The target was a DUF2383 domain-containing protein from Nannocystis.

Target sequence: MRPTVAAAPASMTPDELAETRRKAGFQDGATLEAERAEARERVARSYVRANLPAYREVVKALRGNVAEIERAARRWLRASDPQRAYERWRGVSRRRADRVAGLYQHVADDGFDGGQTQRLLADAYRRWEELREDLGGEVAADARFSALLVDLRDALTAVSRMLDEIEHDEELAAEP

Starting minibinder sequence: DDDDDDDDDDLSDEDKYEFLIEEKAKFEELLKKHKSENTGFTNILEYVIEVLKAEIAKIKKKL

Predicted complex (target, then binder):
């Protein structure tokens, strides 16, 4: 027979119990989600650091695709009929295999899709896919095409800055 | 990112500036000839003109 312990301390009201939980450091759901997001970001940055050459390769390939458009326009300028040269180039471009797709898929498949860098790269790649699809569509390259190119360049700049920050992050470099 | 593609390294900064100005003018004249249509052709021309504007501004700071 267990001895009866003295009665528990006076019971708390619901408000007193809620106050005690707050004072004990219990956090609400939004704060817990923020802490989980920060932890995921730290892991995501470490993953990018470990795979930095692959990430930089995707950025370089996407920049190369944009640069090819710029070079093509310079060739059209020198053609006897620039608009016809554009139309020929567009037709060829529709049929070419997109080598950056393989590079991106490799990073995305091994990928950790919860980090800021991963999301920025995915955004850049999606904008390139939209450009490529516009080249293939019946109403290709309407009012969107110039804006898509500008947006893609801006996205690639943002990714490059994130990669540079990760490359020079002393806390990530110190990890065994 | 490493952006080391500097075409026409044999030209002085003044000559590069003049070349870019002339090329931009050619693109602007081409765009004007195809005016009012918001097509892929004219959109790419507009984009390249913006790229040339940025390159010209960058060179001008060196002069």
């Amino acid at each position: 027979m267990r001895p009866t312990v003295a009665a528990a301390p006076a019971s708390m009201t619901p408000d007193e119990l809620a106050e005690t939980r707050r004072k004990a450091g219990f956090q609400d759901g939004a704060t817990l989600e923020a802490e989980r997001a920060e932890a995921r970001e730290r892991v995501a940055r470490s993953y990018v650091r470990a795979n930095l050459p692959a990430y930089r390769e995707v950025v370089k390939a996407l920049r190369g695709n944009v640069a090819e458009i710029e070079r093509a326009a310079r060739r059209w300028l020198r053609a006897s009929d620039p608009q016809r040269a554009y139309e020929r180039w567009r037709g060829v471009s529709r049929r070419r295999a997109d080598r950056v797709a393989g590079l991106y898929q490799h990073v995305a498949d091994d990928g950790f899709d919860g980090g800021q860098t991963q999301r920025l790269l995915a955004d850049a790649y999606r904008r390139w896919e939209e450009l490529r699809e516009d080249l293939g569509g019946e109403v290709a390259a309407d009012a969107r095409f110039s804006a898509l190119l500008v947006d893609l360049r801006d996205a690639l700049t943002a990714v490059s800055r994130m990669l540079d920050e990760i490359e020079h992050d002393e806390e990530l470099a110190a990890e065994p | 990112d490493d952006d080391d593609d500097d075409d026409d390294d044999d030209l002085s900064d003044e000559d590069k500036y003049e070349f870019l100005i002339e090329e931009k003018a050619k693109f602007e004249e081409l765009l004007k000839k195809h005016k009012s249509e918001n097509t892929g052709f004219t959109n790419i021309l507009e984009y390249v003109i913006e790229v040339l504007k940025a390159e010209i501004a960058k060179i001008k700071k060196k002069l």

Every structure and binding outcome described here was predicted by computation, and none was measured.

The first mutant changed the binder's aspartate 1 to asparagine and glutamate 46 to leucine. Asp1 had no lasting target contact, and Glu46 only grazed the target's Ser146. With these substitutions, the predicted verdict for binding was impairment, so the starting design remained the baseline. Asn1 stayed free and Leu46 packed on the target's Asp142, while binder Tyr47 gained a hydrogen bond to Arg153 and binder Asn43 lost Ala143. A nonpolar side chain may have been a poor neighbour for a carboxylate.

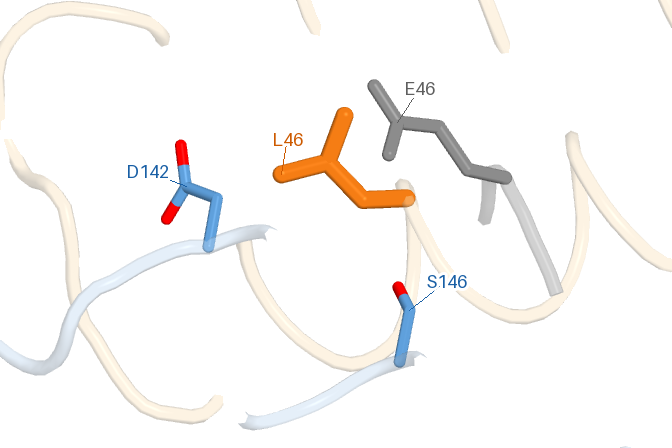
Glutamate 46 to leucine near Asp142 and Ser146, with the old side chain gray, the new one orange and target residues blue. Each close-up shows one of several predicted models, with close polar atoms joined by dashes; the discussion ignores those that don't recur across predictions.

The next mutant changed aspartate 1 to serine and phenylalanine 27 to methionine. Phe27, in the binder's first helix, had rested on the target's Ala73, Arg74 and Leu77. Binding dropped sharply, per the model. Ser1 made no steady contact, and Met27 kept Arg74 and Leu77 but missed Ala73. A flexible chain probably covered this helical surface less well than a broad ring.

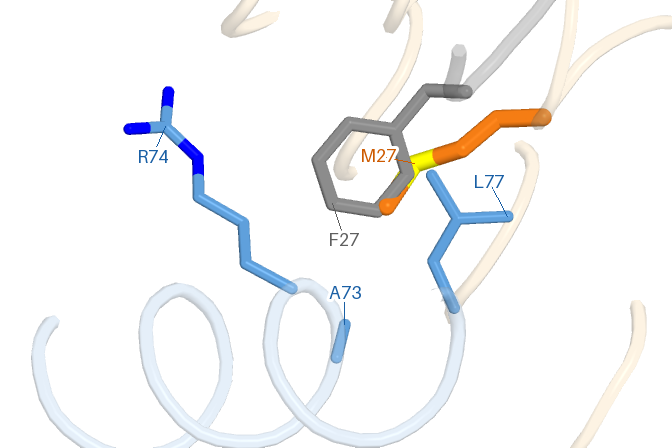
Phenylalanine 27 to methionine, with target Ala73, Arg74 and Leu77.

Aspartate 1 to lysine was paired with valine 51 to asparagine. Val51, in the binder's second helix, had packed on the target's Glu70. I'd call this mutant a predicted loser for binding. Lys1 stayed free and Asn51 hydrogen-bonded to the target's Glu70 and Arg153, but binder Tyr47 lost its own bond to Glu70. The new bonds may not have repaid that loss and the cost of shedding water.

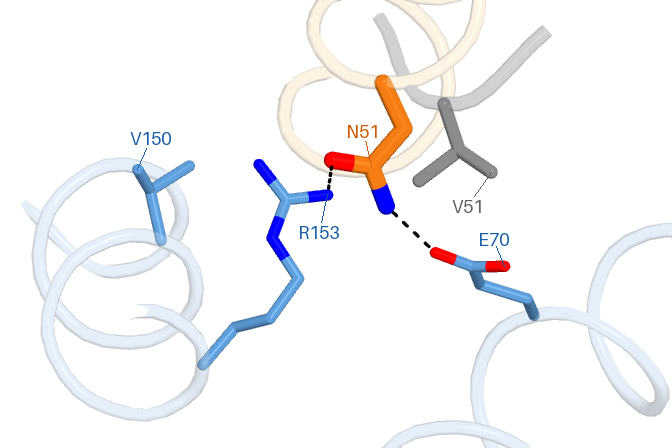
Valine 51 to asparagine, with target Glu70, Val150 and Arg153.

Glutamate 23 to lysine came with phenylalanine 27 to leucine. Glu23 had formed salt bridges with the target's Arg74 and Arg78, beside the patch under Phe27. The computed verdict was severe impairment. The binder shifted: Lys23 reached the target's Leu77 and the backbone of Ala79, while Leu27 merely brushed Pro82. Placing a positive charge by two arginines and removing the ring could each have contributed.

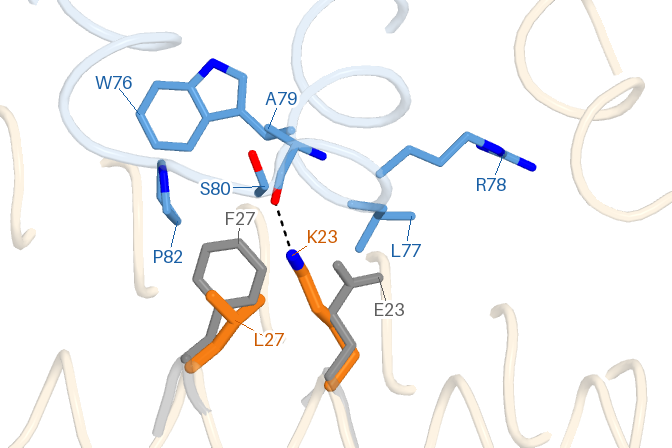
Glutamate 23 to lysine and phenylalanine 27 to leucine near target Leu77, Arg78, Ala79 and Pro82, with the old binder laid onto the new pose.

Another mutant changed histidine 34 to phenylalanine and glycine 40 to glutamine. His34 had packed on and hydrogen-bonded to the target's Gln83, while Gly40, in the loop between the binder's helices, had skimmed Tyr86, Ala140 and Asp142. Modelled binding rose, and this mutant became the baseline. Phe34 kept the packing without the hydrogen bond. Gln40 packed on the target's Tyr86, Leu135 and Phe145, and hydrogen-bonded to Tyr86 and the Asp134 backbone. It plausibly filled space that glycine had left empty, although the gain could have come from either substitution.

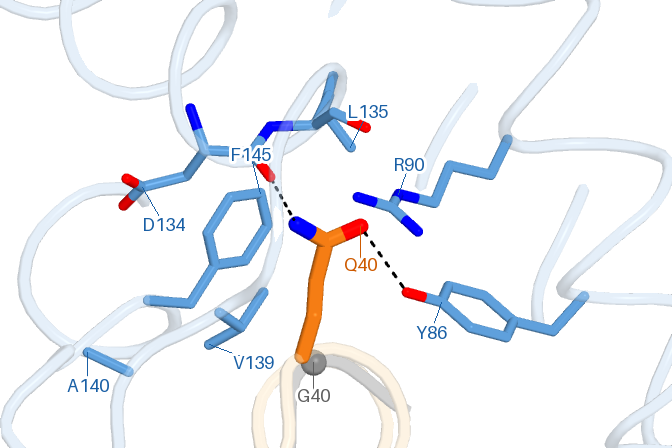
Glycine 40 to glutamine, with target Tyr86, Asp134, Leu135 and Phe145.

On that baseline, leucine 30 to isoleucine was combined with phenylalanine 34 to leucine. Leu30 had lain against the target's Leu77 and Pro82, and Phe34 against Gln83. I'd call the pair a heavy loser for predicted binding. In a shifted pose, Ile30 only grazed Leu77 and Arg78, Leu34 had no steady partner, and binder Gln40 let go of Tyr86. Shape evidently mattered here, since both replacements were still hydrophobic.

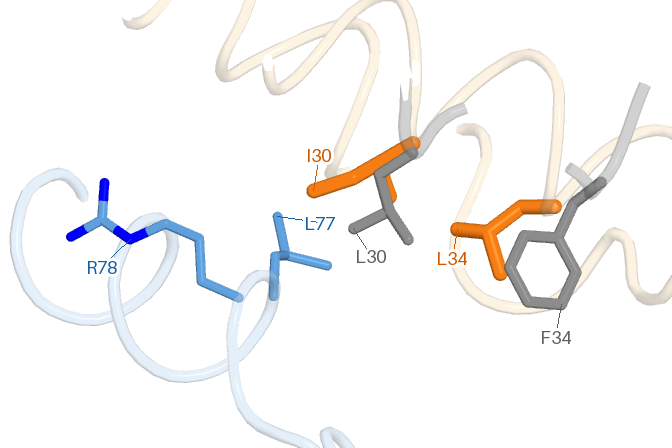
Leucine 30 to isoleucine and phenylalanine 34 to leucine, with target Leu77 and Arg78 and the old binder laid onto the new pose.

The following mutant changed asparagine 38 to aspartate and isoleucine 44 to phenylalanine. Asn38, in the loop, had brushed the target's Asp142 and Ala143, while Ile44 had nestled against Ile69, Trp76 and Phe145. The predicted verdict was strong impairment. No reliable bound arrangement emerged, leaving no new contacts to interpret. The ring may have crowded the hydrophobic pocket, or Asp38 may have repelled Asp142.

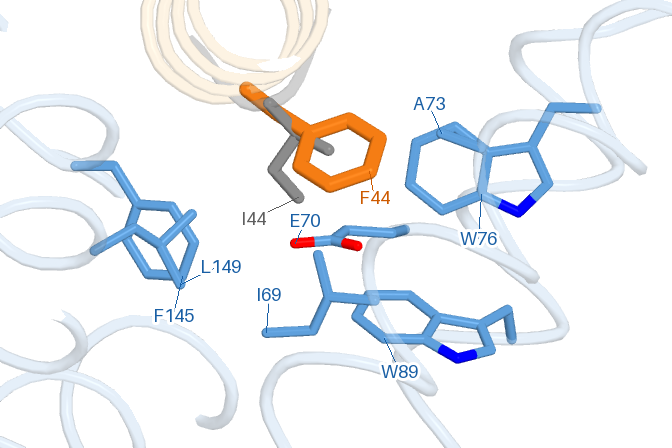
Isoleucine 44 to phenylalanine, laid onto the earlier pose, with target Ile69, Trp76 and Phe145.

Tyrosine 47 to isoleucine was tried with leucine 52 to asparagine. Tyr47 had spanned the target's Val66, Glu70, Ser146, Leu149, Val150 and Arg153 and hydrogen-bonded to Glu70, whereas Leu52 had just reached Arg74. Binding fell steeply, per the model. The binder could not be placed with confidence. Isoleucine lacked tyrosine's reach and hydroxyl, a likely cause, though Asn52 could also have weakened the helix.

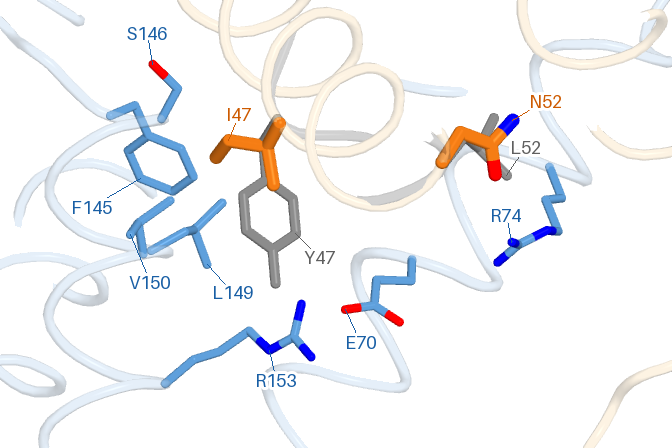
Tyrosine 47 to isoleucine and leucine 52 to asparagine, laid onto the earlier pose, with target Glu70, Arg74, Leu149 and Arg153.

Next came phenylalanine 34 to glutamine and asparagine 38 to isoleucine, replacing the ring on the target's Gln83 and the light touch on Asp142 and Ala143. I'd call this a major loser for computed binding. Its placement was uncertain, so the cause was too. Glutamine gave up a flat packing face, and branched isoleucine may have restricted the loop.

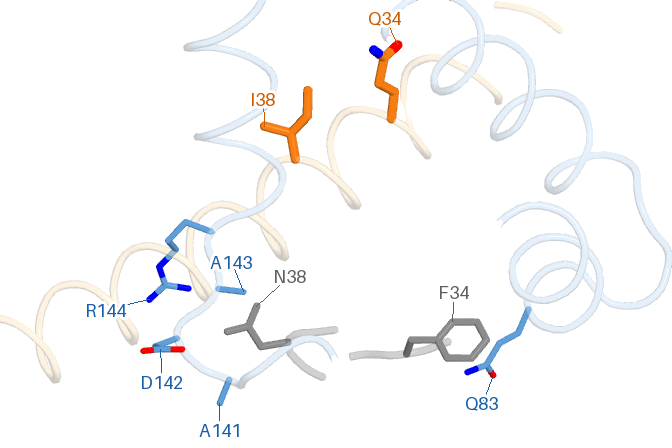
Phenylalanine 34 to glutamine and asparagine 38 to isoleucine, laid onto the earlier pose, with target Gln83, Asp142 and Ala143.

Lysine 26 to glutamine accompanied phenylalanine 27 to arginine. Both original residues had packed on the target's Leu77, and Phe27 also on Ala73 and Arg74. The modelled verdict was marked impairment. No trustworthy complex was found. Arg27 would have put a positive charge beside the target's Arg74 while removing the ring, which seemed the likelier problem.

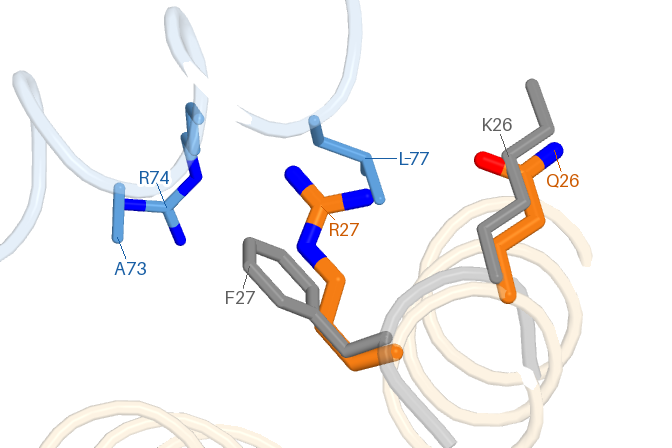
Lysine 26 to glutamine and phenylalanine 27 to arginine, laid onto the earlier pose, with target Ala73, Arg74 and Leu77.

A further mutant changed leucine 30 to arginine and asparagine 38 to phenylalanine. Leu30 had covered the target's Leu77 and Pro82, and Asn38 had sat at the edge of Asp142 and Ala143. Predicted binding dropped a long way. The model settled on no dependable pose. Arginine probably suited neither the nonpolar patch nor the target's nearby arginines, and the loop may not have tolerated a ring.

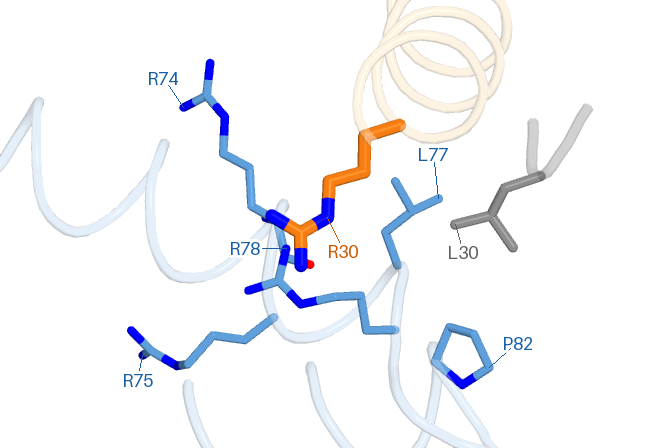
Leucine 30 to arginine, laid onto the earlier pose, with target Arg74, Leu77, Arg78 and Pro82.

Phenylalanine 34 to asparagine was then joined by valine 51 to aspartate. Phe34 had leaned on the target's Gln83, and in this baseline Val51 lightly touched Glu70 and Arg153. I'd call the combination a big loser for expected binding. The bound position was unresolved. Asp51 could have repelled Glu70, while small, polar Asn34 offered little packing surface.

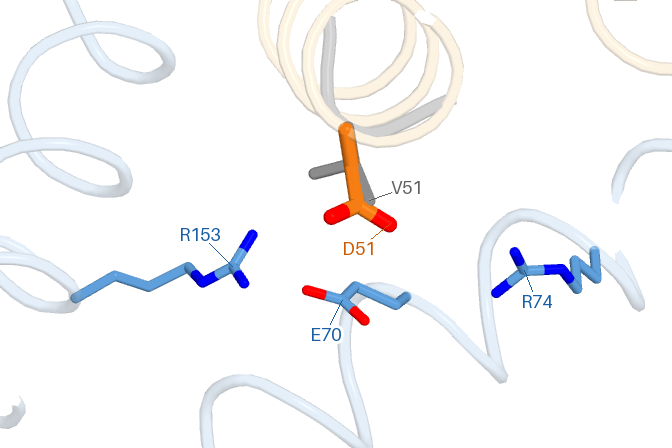
Valine 51 to aspartate, laid onto the earlier pose, with target Glu70, Arg74 and Arg153.

Phenylalanine 41 to methionine was tested with asparagine 43 to glutamine. Phe41 had sat among the target's Trp76, Pro82, Gln83 and Tyr86, while Asn43 had packed on Phe145 and hydrogen-bonded to the backbone of Phe145 and Ser146. The computed verdict was serious impairment. The binder docked differently, with Met41 on the target's Val43 and Ser46, and Gln43 grazing the target's Lys23. The original site apparently depended on the ring, the shorter amide, or both.

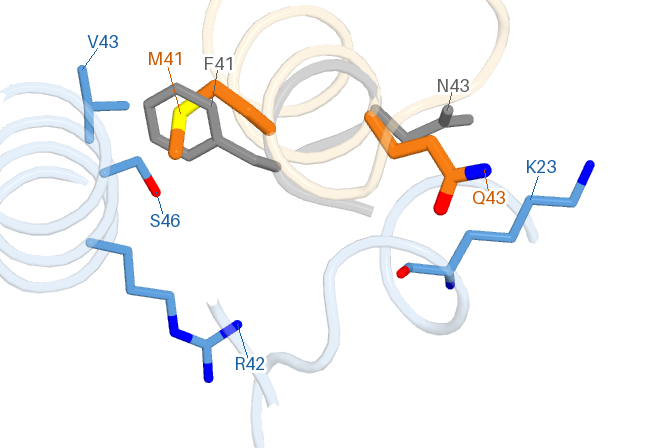
Phenylalanine 41 to methionine and asparagine 43 to glutamine, with target Lys23, Val43 and Ser46 and the old binder laid onto the new pose.

Asparagine 38 to alanine and valine 51 to isoleucine altered two marginal contacts, the former with the target's Asp142 and Ala143, the latter with Glu70 and Arg153. Binding dropped substantially, per the model. Ala38 skimmed Ala140 and Ala141, and Ile51 packed on Glu70. Binder Gln40 lost its packing on Tyr86, and binder Asn43 its bond to the Ser146 backbone. These small changes did not readily explain so large a fall.

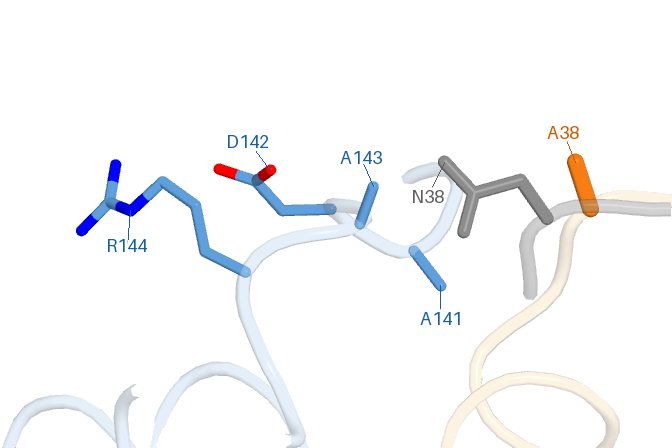
Asparagine 38 to alanine, with target Ala141, Asp142, Ala143 and Arg144.

Lysine 26 to glutamate was combined with asparagine 38 to glycine. Lys26 had packed on the target's Leu77, and Asn38 had made only glancing contact with Asp142 and Ala143. I'd call this mutant a predicted winner for binding, and it became the baseline. Glu26 formed a salt bridge with the target's Arg78, while Gly38 had no steady contact. As the binder shifted, its Phe27 traded Ala73 for Arg78, Leu30 left Pro82, Phe34 left Gln83, and Phe41 gained Leu77 and a backbone hydrogen bond to Asp142. Complementary charge and a more flexible loop were both plausible reasons, but neither substitution was tested alone.

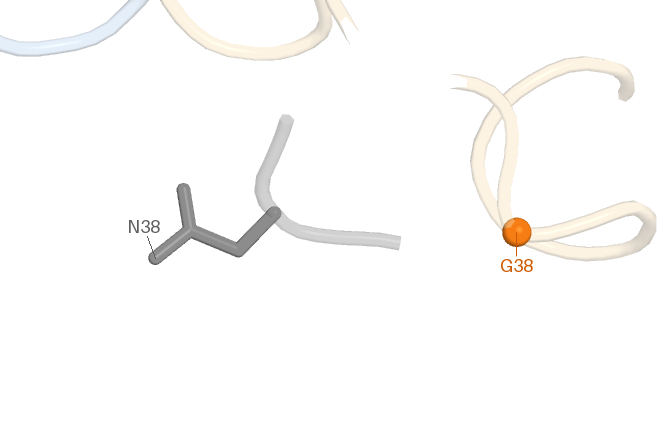
Asparagine 38 to glycine, with the old binder laid onto the new pose and no target residue close enough to draw.

Phenylalanine 27 to leucine was then paired with tyrosine 47 to isoleucine. Phe27 had covered the target's Arg74, Leu77 and Arg78, while Tyr47 had hydrogen-bonded to Glu70 and packed on it, Leu149, Val150 and Arg153. The predicted verdict was severe impairment. Leu27 retained only Arg78, Ile47 reached only Ser146 and Leu149, and binder Phe41 lost Tyr86. The smaller side chains seemed unable to span what the rings had covered.

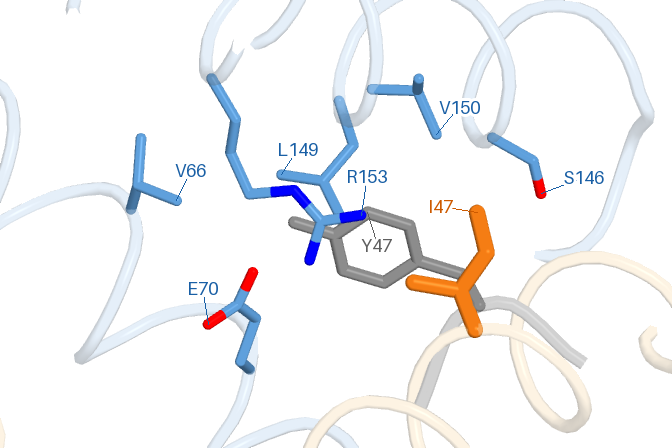
Tyrosine 47 to isoleucine, with target Glu70, Ser146, Leu149, Val150 and Arg153.

The best design overall carried lysine 26 to glutamate, histidine 34 to phenylalanine, asparagine 38 to glycine and glycine 40 to glutamine. It had a confidently modelled interface and was predicted to bind better than the starting design.

Final sequence: DDDDDDDDDDLSDEDKYEFLIEEKAEFEELLKKFKSEGTQFTNILEYVIEVLKAEIAKIKKKL

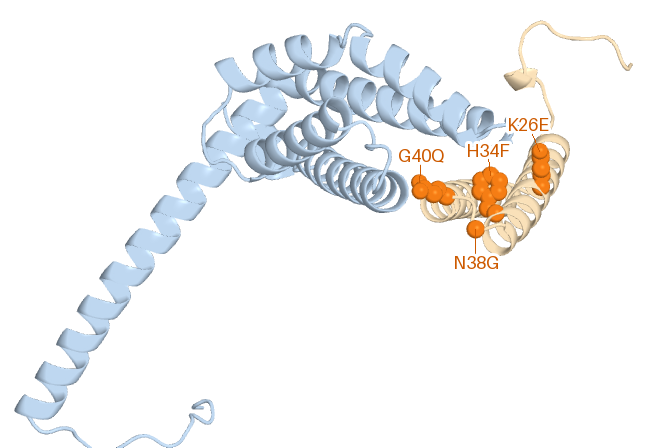
The whole final complex, with the target pale blue, the binder pale orange and side chains that differ from the start as orange spheres.

The predictions favored a binder with a hydrophobic core of contacts and an acidic edge. Binder Phe41 and Ile44 covered the target's Trp76 and Leu77, with Phe41 extending to Pro82, Gln83 and Tyr86, and Ile44 to Phe145. Phe27, Leu30 and Leu45 also packed on Leu77, and Phe34 ended up on Pro82. Tyr47 supplied a ring for Leu149, Val150 and Arg153 and a hydrogen bond to Glu70, with small, nonpolar Val51 alongside. Binder Glu23, Glu26 and Glu55 paired with the target's Arg74 and Arg78, while the backbone of binder residues 41 to 44 and the Asn43 side chain held Asp142. Gly38 and Gln40 belonged to the favored loop, although neither made a clear contact in the final pose.

Because substitutions came in pairs, the warnings for individual positions remained inferences. The predictions argued against non-aromatic replacements at binder positions 27, 34, 41 and 47, positive charge near the target's Arg74 and Arg78, negative charge beside its Glu70, and extra bulk at binder positions 38 and 44.